# Reviewing a minibinder against a cyanobacterial response regulator domain

A lone cysteine sat among the hydrophobic and acidic side chains of the binding site on this response regulatory domain-containing protein from Cyanophyceae. Facing it was an 84-residue helical minibinder.

Target sequence: MMSKKILVVDDDEAIREVIKSCLEELAAWEVLLAASGLEGLRIANSEPLDAILLDISMPEMNGIEMLRKLQENYPAREIPVFLLTGRVLSGDRQPFLQLPQVVGVIVKPFNAIKLVEQVAHCLGWKLEFL

Starting binder: SKRRRRVYEKVFEILLRLYERYIANGGSEEDLDEIVDVLNQLFGNIDDETKKEFKYILKNGHKMSPAEFLKKLPDFMDKLIEQA

The two are predicted to dock like this:
């Protein structure tokens, strides 16, 4: 079974590190980190990613802007995206939940240990260690 | 499980680094909130009483001997791990 390569985009360093630890230890996935949508977009255009976990509430080049820009370019527009979001999304963010690239929404606060199972289940990936 | 325990150990190291920053920055509420967010991220919906206990330990850690703090924080984490 090939290891998966996951990009985690979140502006909170500690939260990125927690997610990375869970994905690496529980699933043996390779995890790349980005602190901003701009950094995330550069990585997504240069790395063969299997999925992206994207915080859509980041300031500056926020997650929605990153998502929009991913749609503009092949092959980045084919990478499955899980949105990480505060509570209930409403208003101008609701249309982005309908994009084919968005395969799931994970509401904060979420249990990072269970995140591995959510991602694997949604994408049909087998987990060796669970 | 063994792998879950290793995750908890790595997260504990993250919490200690954040605590050191909290102290170095003079006890800012923003740094304290970040520490609480890490805990929530690992265990999910932690109740308000548990959050209050955690914040109390962190806010009063500078008033404790180093030996006392190094006991209270790990003991608290062990309780959470056993509940998970």
């Amino acid at each position: 079974m090939m290891s998966k390569k996951i990009l985690v985009v979140d502006d909170d360093e500690a939260i990125r590190e927690v997610i990375k630890s869970c994905l690496e230890e529980l699933a043996a996935w390779e995890v790349l980190l980005a602190a901003s949508g701009l950094e995330g977009l550069r990585i997504a255009n240069s790395e063969p990613l299997d999925a992206i976990l994207l915080d859509i509430s980041m300031p500056e080049m926020n997650g929605i802007e990153m998502l929009r820009k991913l749609q503009e370019n092949y092959p980045a527009r084919e990478i499955p995206v899980f949105l990480l979001t505060g509570r209930v999304l409403s208003g101008d963010r609701q249309p982005f939940l309908q994009l084919p690239q968005v395969v799931g929404v994970i509401v904060k606060p979420f249990n990072a240990i269970k995140l591995v199972e959510q991602v694997a289940h949604c994408l049909g990936w087998k987990l060796e260690f669970l | 499980s063994k792998r879950r325990r290793r995750v908890y150990e790595k997260v504990f190291e993250i919490l200690l680094r954040l605590y050191e920053r909290y102290i170095a920055n003079g006890g800012s509420e923003e740094d304290l909130d970040e520490i609480v967010d890490v805990l929530n991220q690992l265990f999910g919906n932690i109740d308000d009483e548990t959050k209050k206990e955690f914040k109390y330990i962190l806010k009063n850690g500078h008033k404790m001997s180093p030996a006392e703090f190094l006991k209270k924080l790990p003991d608290f984490m062990d309780k959470l791990i056993e509940q998970a």

All structures and outcomes were computed predictions, not measurements. Each candidate was made by mutating the best binder so far, the incumbent, and was compared with it.

## 1. Ile14Asn + Leu18Phe + Val38Trp

Ile14Asn + Leu18Phe + Val38Trp ranked lower than the starting design. Asn14 traded packing against target Glu17 and Val18 for contact with Ala14 and a hydrogen bond to Glu17. Phe18 stayed on target Ala14, while Trp38 spread to Ile15 and Val18. Binder Lys10 lost its salt bridge to target Glu25, so the added bulk may have shifted the fit.

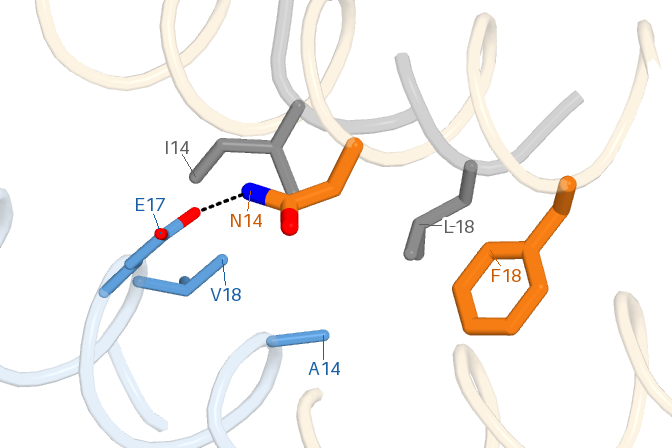
Ile14Asn and Leu18Phe, with old side chains in gray, new ones in orange, and target Ala14, Glu17 and Val18 in blue. The close-ups each come from a single predicted structure, whose polar contacts are dashed; the text counts only contacts that most of the models share.

## 2. Val11Gly + Glu34Ala + Asn45Ser

Val11Gly + Glu34Ala + Asn45Ser came out about level and was not kept. Gly11 gave up target Val18, Ala34 removed a negative charge near target Asp12, and Ser45 lost a marginal contact with target Pro109. Reduced repulsion may have offset the lost packing.

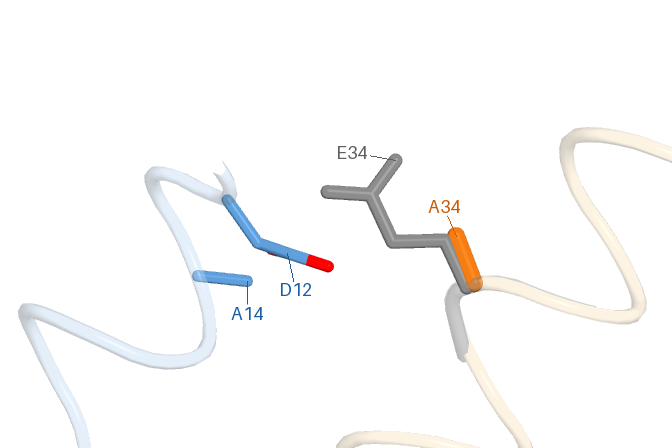
Glu34Ala beside target Asp12 and Ala14.

## 3. Arg3Val + Arg21Glu + Val38Thr

The calculation disfavored Arg3Val + Arg21Glu + Val38Thr. Binder Arg3 had hydrogen-bonded to the backbone of target Glu25 and rested against Phe129, whereas valine, with no side-chain donor, met Leu26 instead. Glu21 lost a faint contact with target Glu13, and the more polar Thr38 only grazed target Asp12 and Ala14.

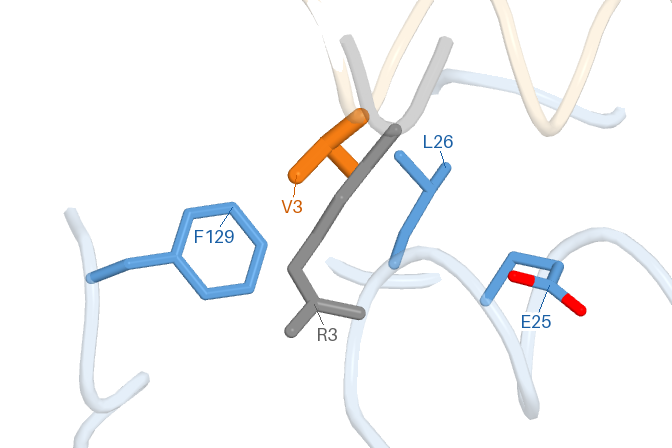
Arg3Val with target Glu25, Leu26 and Phe129.

## 4. Arg3Phe + Leu18Gln + Asn45His

Arg3Phe + Leu18Gln + Asn45His ranked far lower. The binder could not be placed reliably, leaving no new contacts to interpret. Removing Arg3's hydrogen-bonding group and putting a polar residue opposite target Ala14 were both plausible causes.

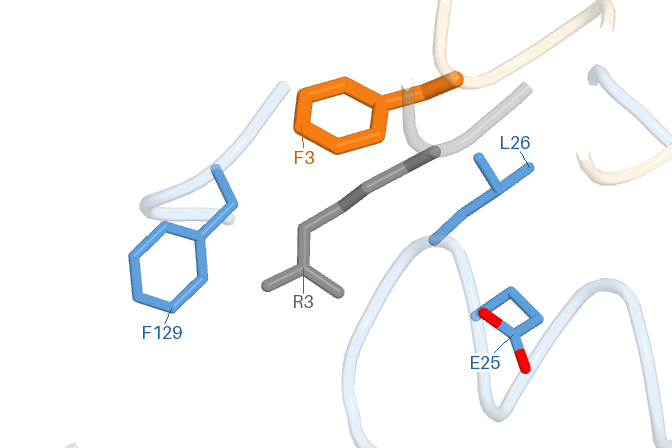
Arg3Phe with target Glu25, Leu26 and Phe129.

## 5. Lys10Arg

Lys10Arg was predicted to bind more tightly and became the incumbent. Arginine preserved lysine's packing against target Ser21 and Glu25 and its salt bridge to Glu25. It added a hydrogen bond to Ser21 and a salt bridge to Glu24, probably because its broad guanidinium group could engage several neighbours at once.

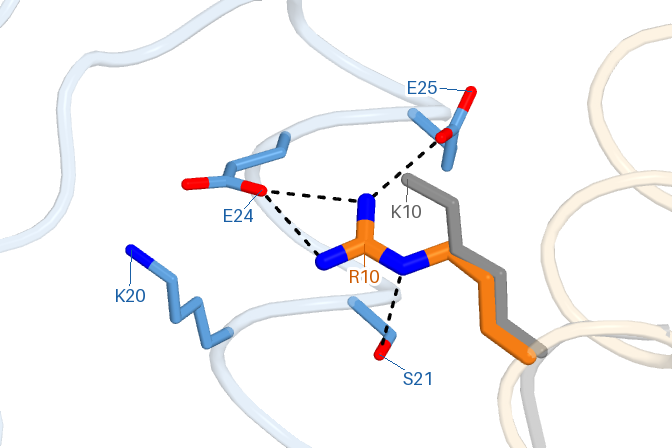
Lys10Arg opposite target Lys20, Ser21, Glu24 and Glu25.

## 6. Arg4Phe

Arg4Phe left the ranking essentially unchanged, and the incumbent stayed. The ring settled against target Leu26 and Ile113, which arginine had only brushed. Binder Val11 lost contact with target Val18, however, perhaps cancelling the gain.

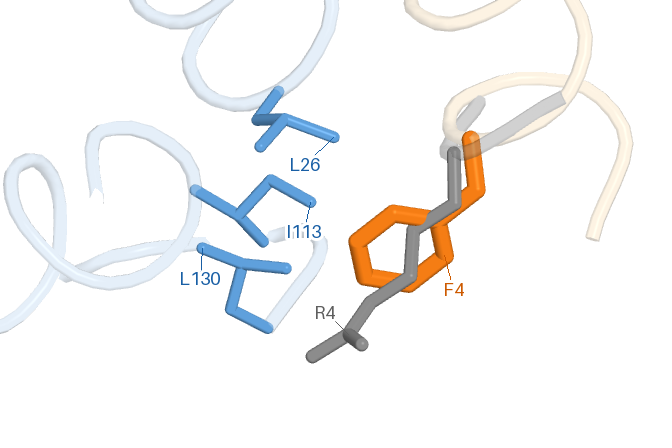
Arg4Phe near target Leu26, Ile113 and Leu130.

## 7. Leu42Tyr

Leu42Tyr came out far behind in the prediction. Tyrosine met target Ile113 as leucine had, but binder Tyr8 lost its own contact there. That change hardly explained so large a drop, though the bigger, hydroxyl-bearing ring may have suited this hydrophobic patch poorly.

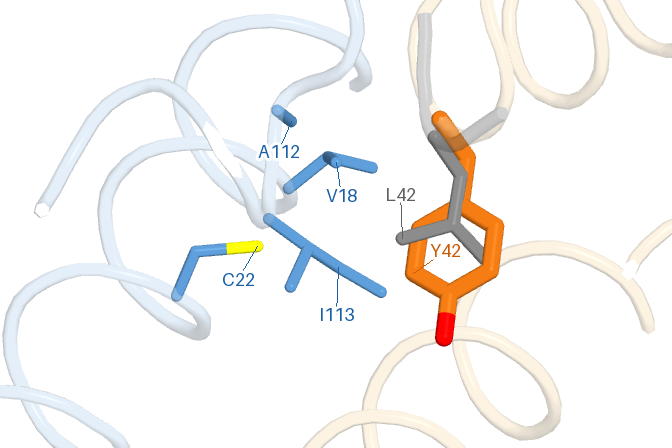
Leu42Tyr among target Val18, Cys22, Ala112 and Ile113.

## 8. Arg10Ala + Gln41Glu

Arg10Ala + Gln41Glu was predicted to bind much more weakly. Alanine lost the hydrogen bond to target Ser21 and the salt bridges to Glu24 and Glu25. Glu41 kept glutamine's packing against target Ile15 and Phe110 and its backbone hydrogen bond with Ala112, though a charge beside hydrophobic residues may have added to the cost.

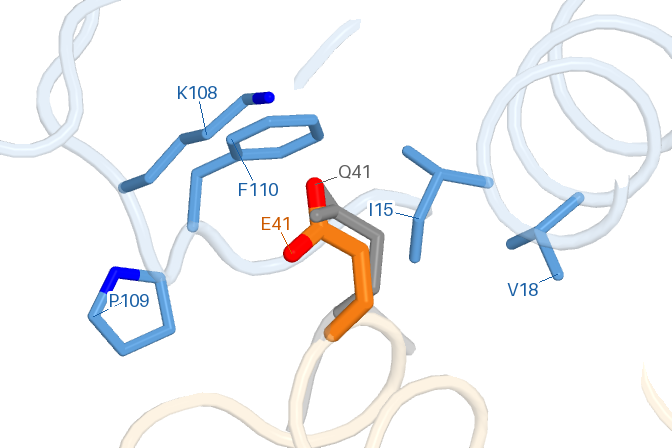
Gln41Glu with target Ile15, Val18, Lys108, Pro109 and Phe110.

## 9. Phe43Leu + Tyr56Glu

Phe43Leu + Tyr56Glu roughly tied with the incumbent and was set aside. Leu43 turned a glancing contact with target Asn111 into a backbone hydrogen bond, without evident benefit. Binder position 56, on the third helix, had no consistent target contact before or after.

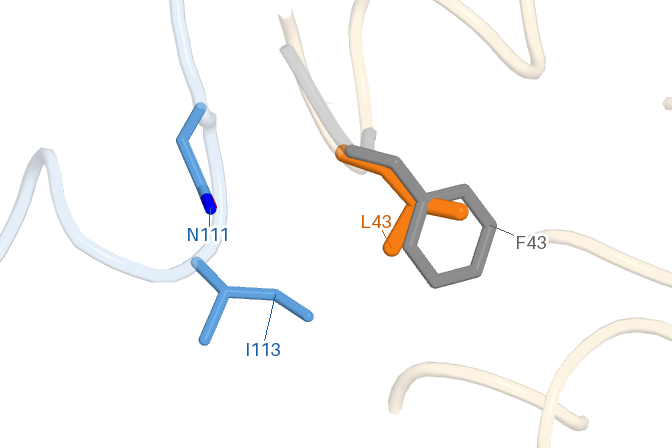
Phe43Leu beside target Asn111 and Ile113.

## 10. Asn40Gln + Gln41Thr

Asn40Gln + Gln41Thr ranked higher, and both mutations were carried forward. Thr41 retained the packing against target Ile15 and Phe110 and the backbone bond with Ala112, and added Val18. Gln40 sat more loosely on target Pro109 than asparagine had. Threonine's compact, branched shape plausibly suited the hydrophobic surface, but neither mutation was tried alone.

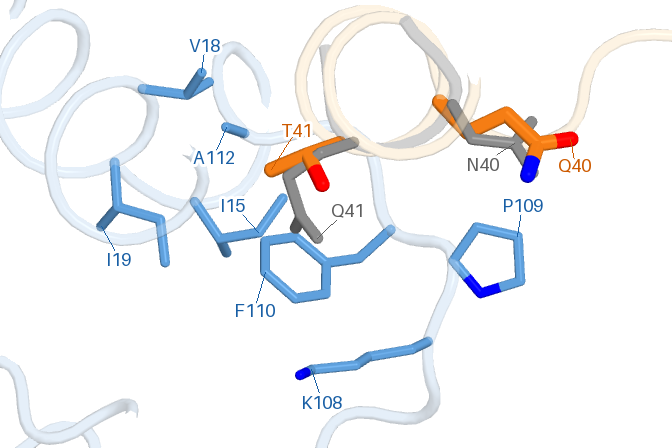
Gln41Thr and Asn40Gln with target residues including Ile15, Val18, Pro109, Phe110 and Ala112.

## 11. Arg3Met + Arg10Ala

Arg3Met + Arg10Ala was strongly disfavored by the calculation. Met3 still lay against target Phe129 but lost the hydrogen bond to Glu25's backbone. Ala10 again gave up the polar contacts with target Ser21, Glu24 and Glu25, so both mutations probably loosened the same stretch of interface.

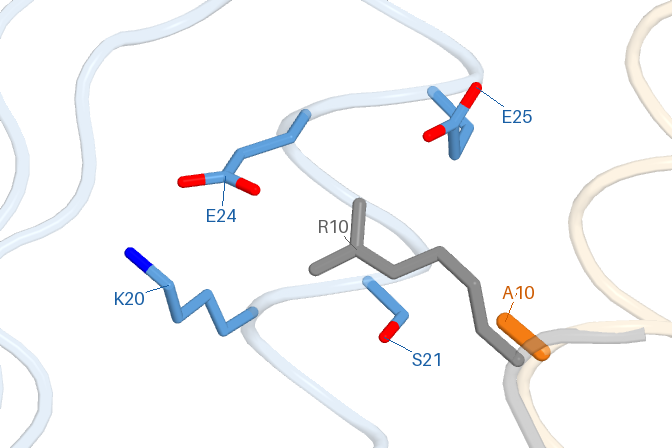
Arg10Ala opposite target Lys20, Ser21, Glu24 and Glu25.

## 12. Arg6Phe + Leu18His

Arg6Phe + Leu18His came out behind in the prediction. Phe6 stayed against target Glu25 but could not replace arginine's salt bridge. His18 kept target Ala14 and added a hydrogen bond to Glu17, while binder Arg21 paired with target Glu13. These gains apparently fell short of the losses, which included binder Phe43's backbone bond to target Asn111.

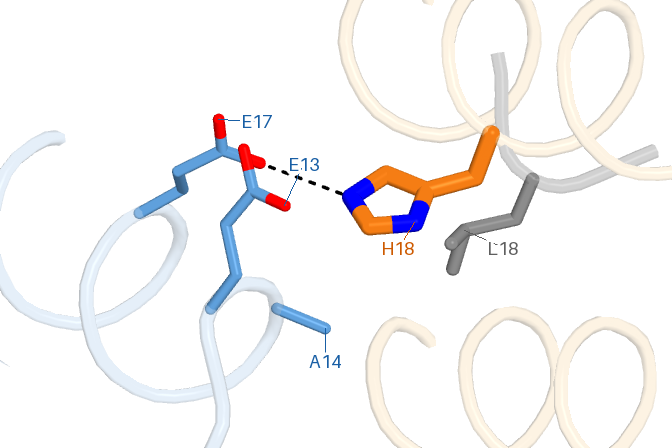
Leu18His near target Glu13, Ala14 and Glu17.

## 13. Leu18Gly + Val38Met

Leu18Gly + Val38Met ranked far below the incumbent. Gly18 lost target Ala14, although Met38 reached it while keeping target Val18. Binder Phe43's bond to target Asn111 also disappeared. Beyond removing packing, the flexible glycine may have destabilized the binder's first helix.

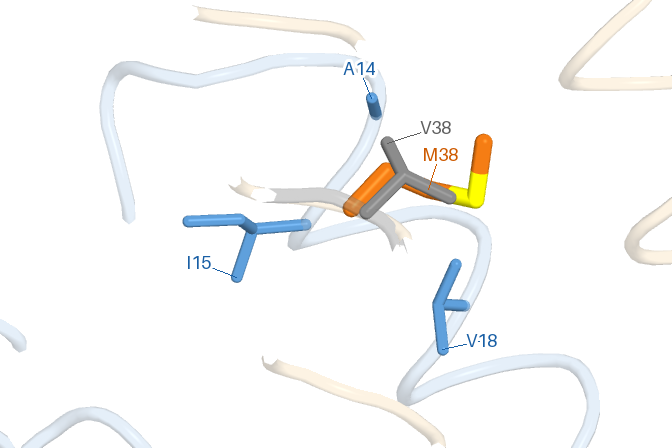
Val38Met beside target Ala14, Ile15 and Val18.

## 14. Arg3Asp + Asp37Ala + Gly44Arg

Predicted binding was much weaker with Arg3Asp + Asp37Ala + Gly44Arg. Asp3 lost arginine's hold on target Glu25 and Phe129 and brought a negative charge toward an acidic patch, a likely penalty. Ala37 remained marginal at target Ile15, and Arg44 found no lasting partner. Binder Thr41 and Phe43 also lost their respective interactions with target Val18 and Asn111.

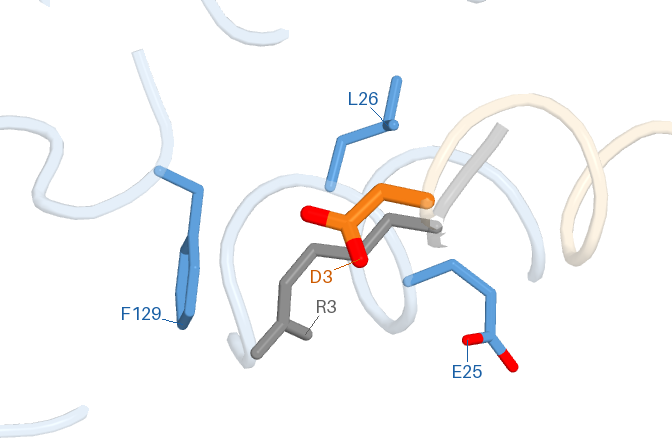
Arg3Asp with target Glu25, Leu26 and Phe129.

## 15. Arg4Ile + Arg10Asn

Arg4Ile + Arg10Asn ranked about the same and was not adopted. Ile4 only skimmed target Leu26. Asn10 lost arginine's packing and salt bridges but kept the hydrogen bond to target Ser21. Since lysine and alanine both lacked that bond, it may have mattered more than the charge.

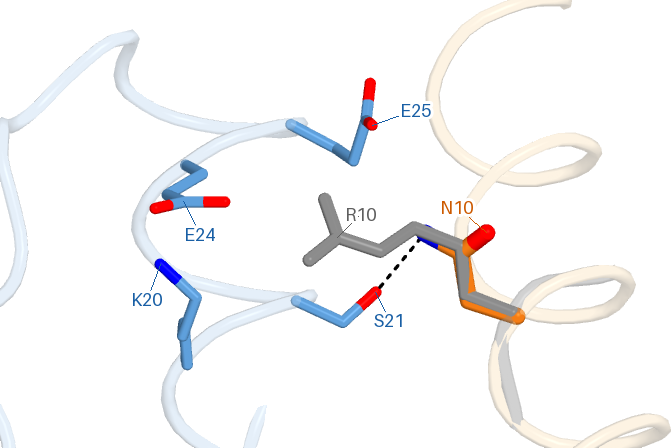
Arg10Asn opposite target Lys20, Ser21, Glu24 and Glu25.

## 16. Phe43Asp

The calculation disfavored Phe43Asp. The backbone hydrogen bond to target Asn111 was lost, and binder Val38 and Thr41 both came away from target Val18. Leucine had supported that bond, suggesting that a hydrophobic side chain here helped position the end of the binder's second helix.

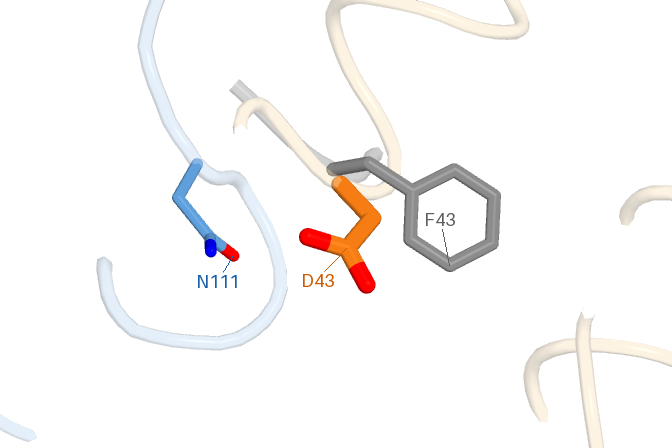
Phe43Asp beside target Asn111.

## 17. Val7Ser + Glu34Met + Val38Ala

Val7Ser + Glu34Met + Val38Ala fell far behind in the prediction, which gave no dependable arrangement of the complex. In the incumbent, Val7 had covered target Cys22, Glu25 and Leu26, Val38 had met target Val18, and Glu34 had lain near target Asp12. Shrinking both valines probably removed important hydrophobic packing.

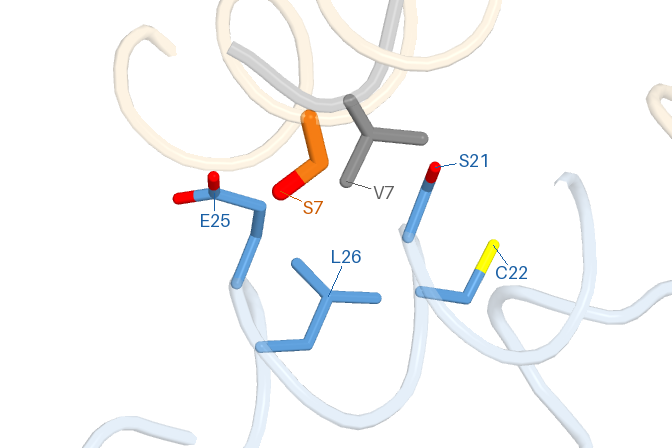
Val7Ser, laid onto the earlier design's pose, with target Ser21, Cys22, Glu25 and Leu26.

## 18. Arg3Gln + Asp37Arg + Leu42Lys

Arg3Gln + Asp37Arg + Leu42Lys ranked much lower, with a placement too uncertain to read. Lys42 put a charge where leucine had met target Ile113, and Gln3 replaced the arginine bonded to target Glu25. Either could have hurt, as could the charge reversal at the peripheral Asp37.

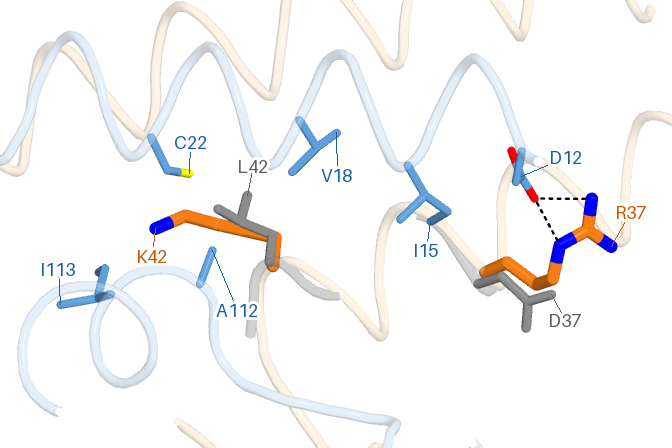
Leu42Lys and Asp37Arg with target Asp12, Ile15, Val18, Cys22, Ala112 and Ile113.

## 19. Arg4Leu + Phe43Leu + Leu70Lys

Arg4Leu + Phe43Leu + Leu70Lys came out ahead in the prediction and became the incumbent. Leu4 nestled against target Ile113, which arginine had scarcely reached. Leu43 kept the backbone bond to target Asn111, and binder position 70 remained outside the interface. The new packing may have helped, but Phe4 had also reached Ile113 without a gain, and no single mutation could be credited.

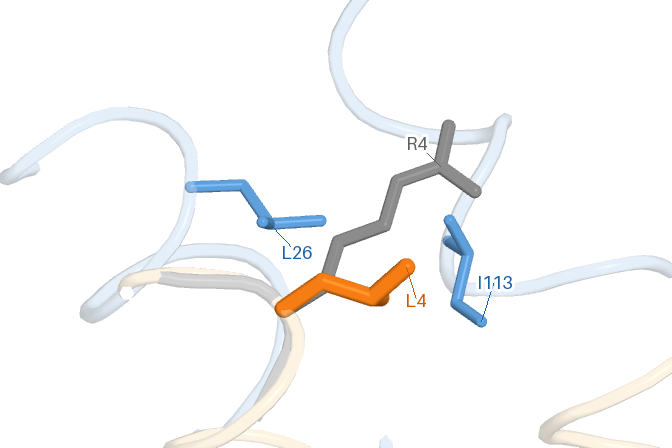
Arg4Leu near target Leu26 and Ile113.

## The resulting design

Candidate 19 was the best overall, carrying Arg4Leu + Lys10Arg + Asn40Gln + Gln41Thr + Phe43Leu + Leu70Lys. It ranked far higher than the start, and its interface was predicted with confidence.

Final binder: SKRLRRVYERVFEILLRLYERYIANGGSEEDLDEIVDVLQTLLGNIDDETKKEFKYILKNGHKMSPAEFKKKLPDFMDKLIEQA

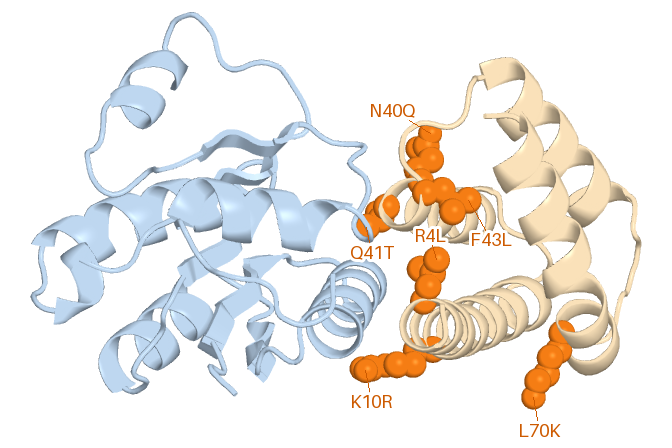
The final complex, with the target in pale blue, the binder in pale orange, and side chains that differ from the start as orange spheres.

## What this target wants from a binder

Along target Ser21, Glu24 and Glu25, the predictions favored hydrogen-bond donors, with arginine at binder positions 3, 6 and 10. Only Arg10's benefit was isolated, and asparagine appeared tolerable there.

On the hydrophobic surface, they favored modest aliphatic side chains: binder Val7 against target Cys22 and Leu26, Ile14, Leu18 and Val38 around target Ala14 and Val18, and Leu4 and Leu42 against target Ile113. Along the target loop from Pro109 to Ala112, they favored backbone hydrogen bonds, with a compact, neutral residue at binder position 41 and a hydrophobic one at 43.

The clearest substitutions to avoid were tyrosine at binder position 42 and aspartate at 43, each disfavored alone. Candidates with Ala10, or with Arg3, Leu18 or Val38 replaced, also consistently ranked lower, though each carried other mutations too.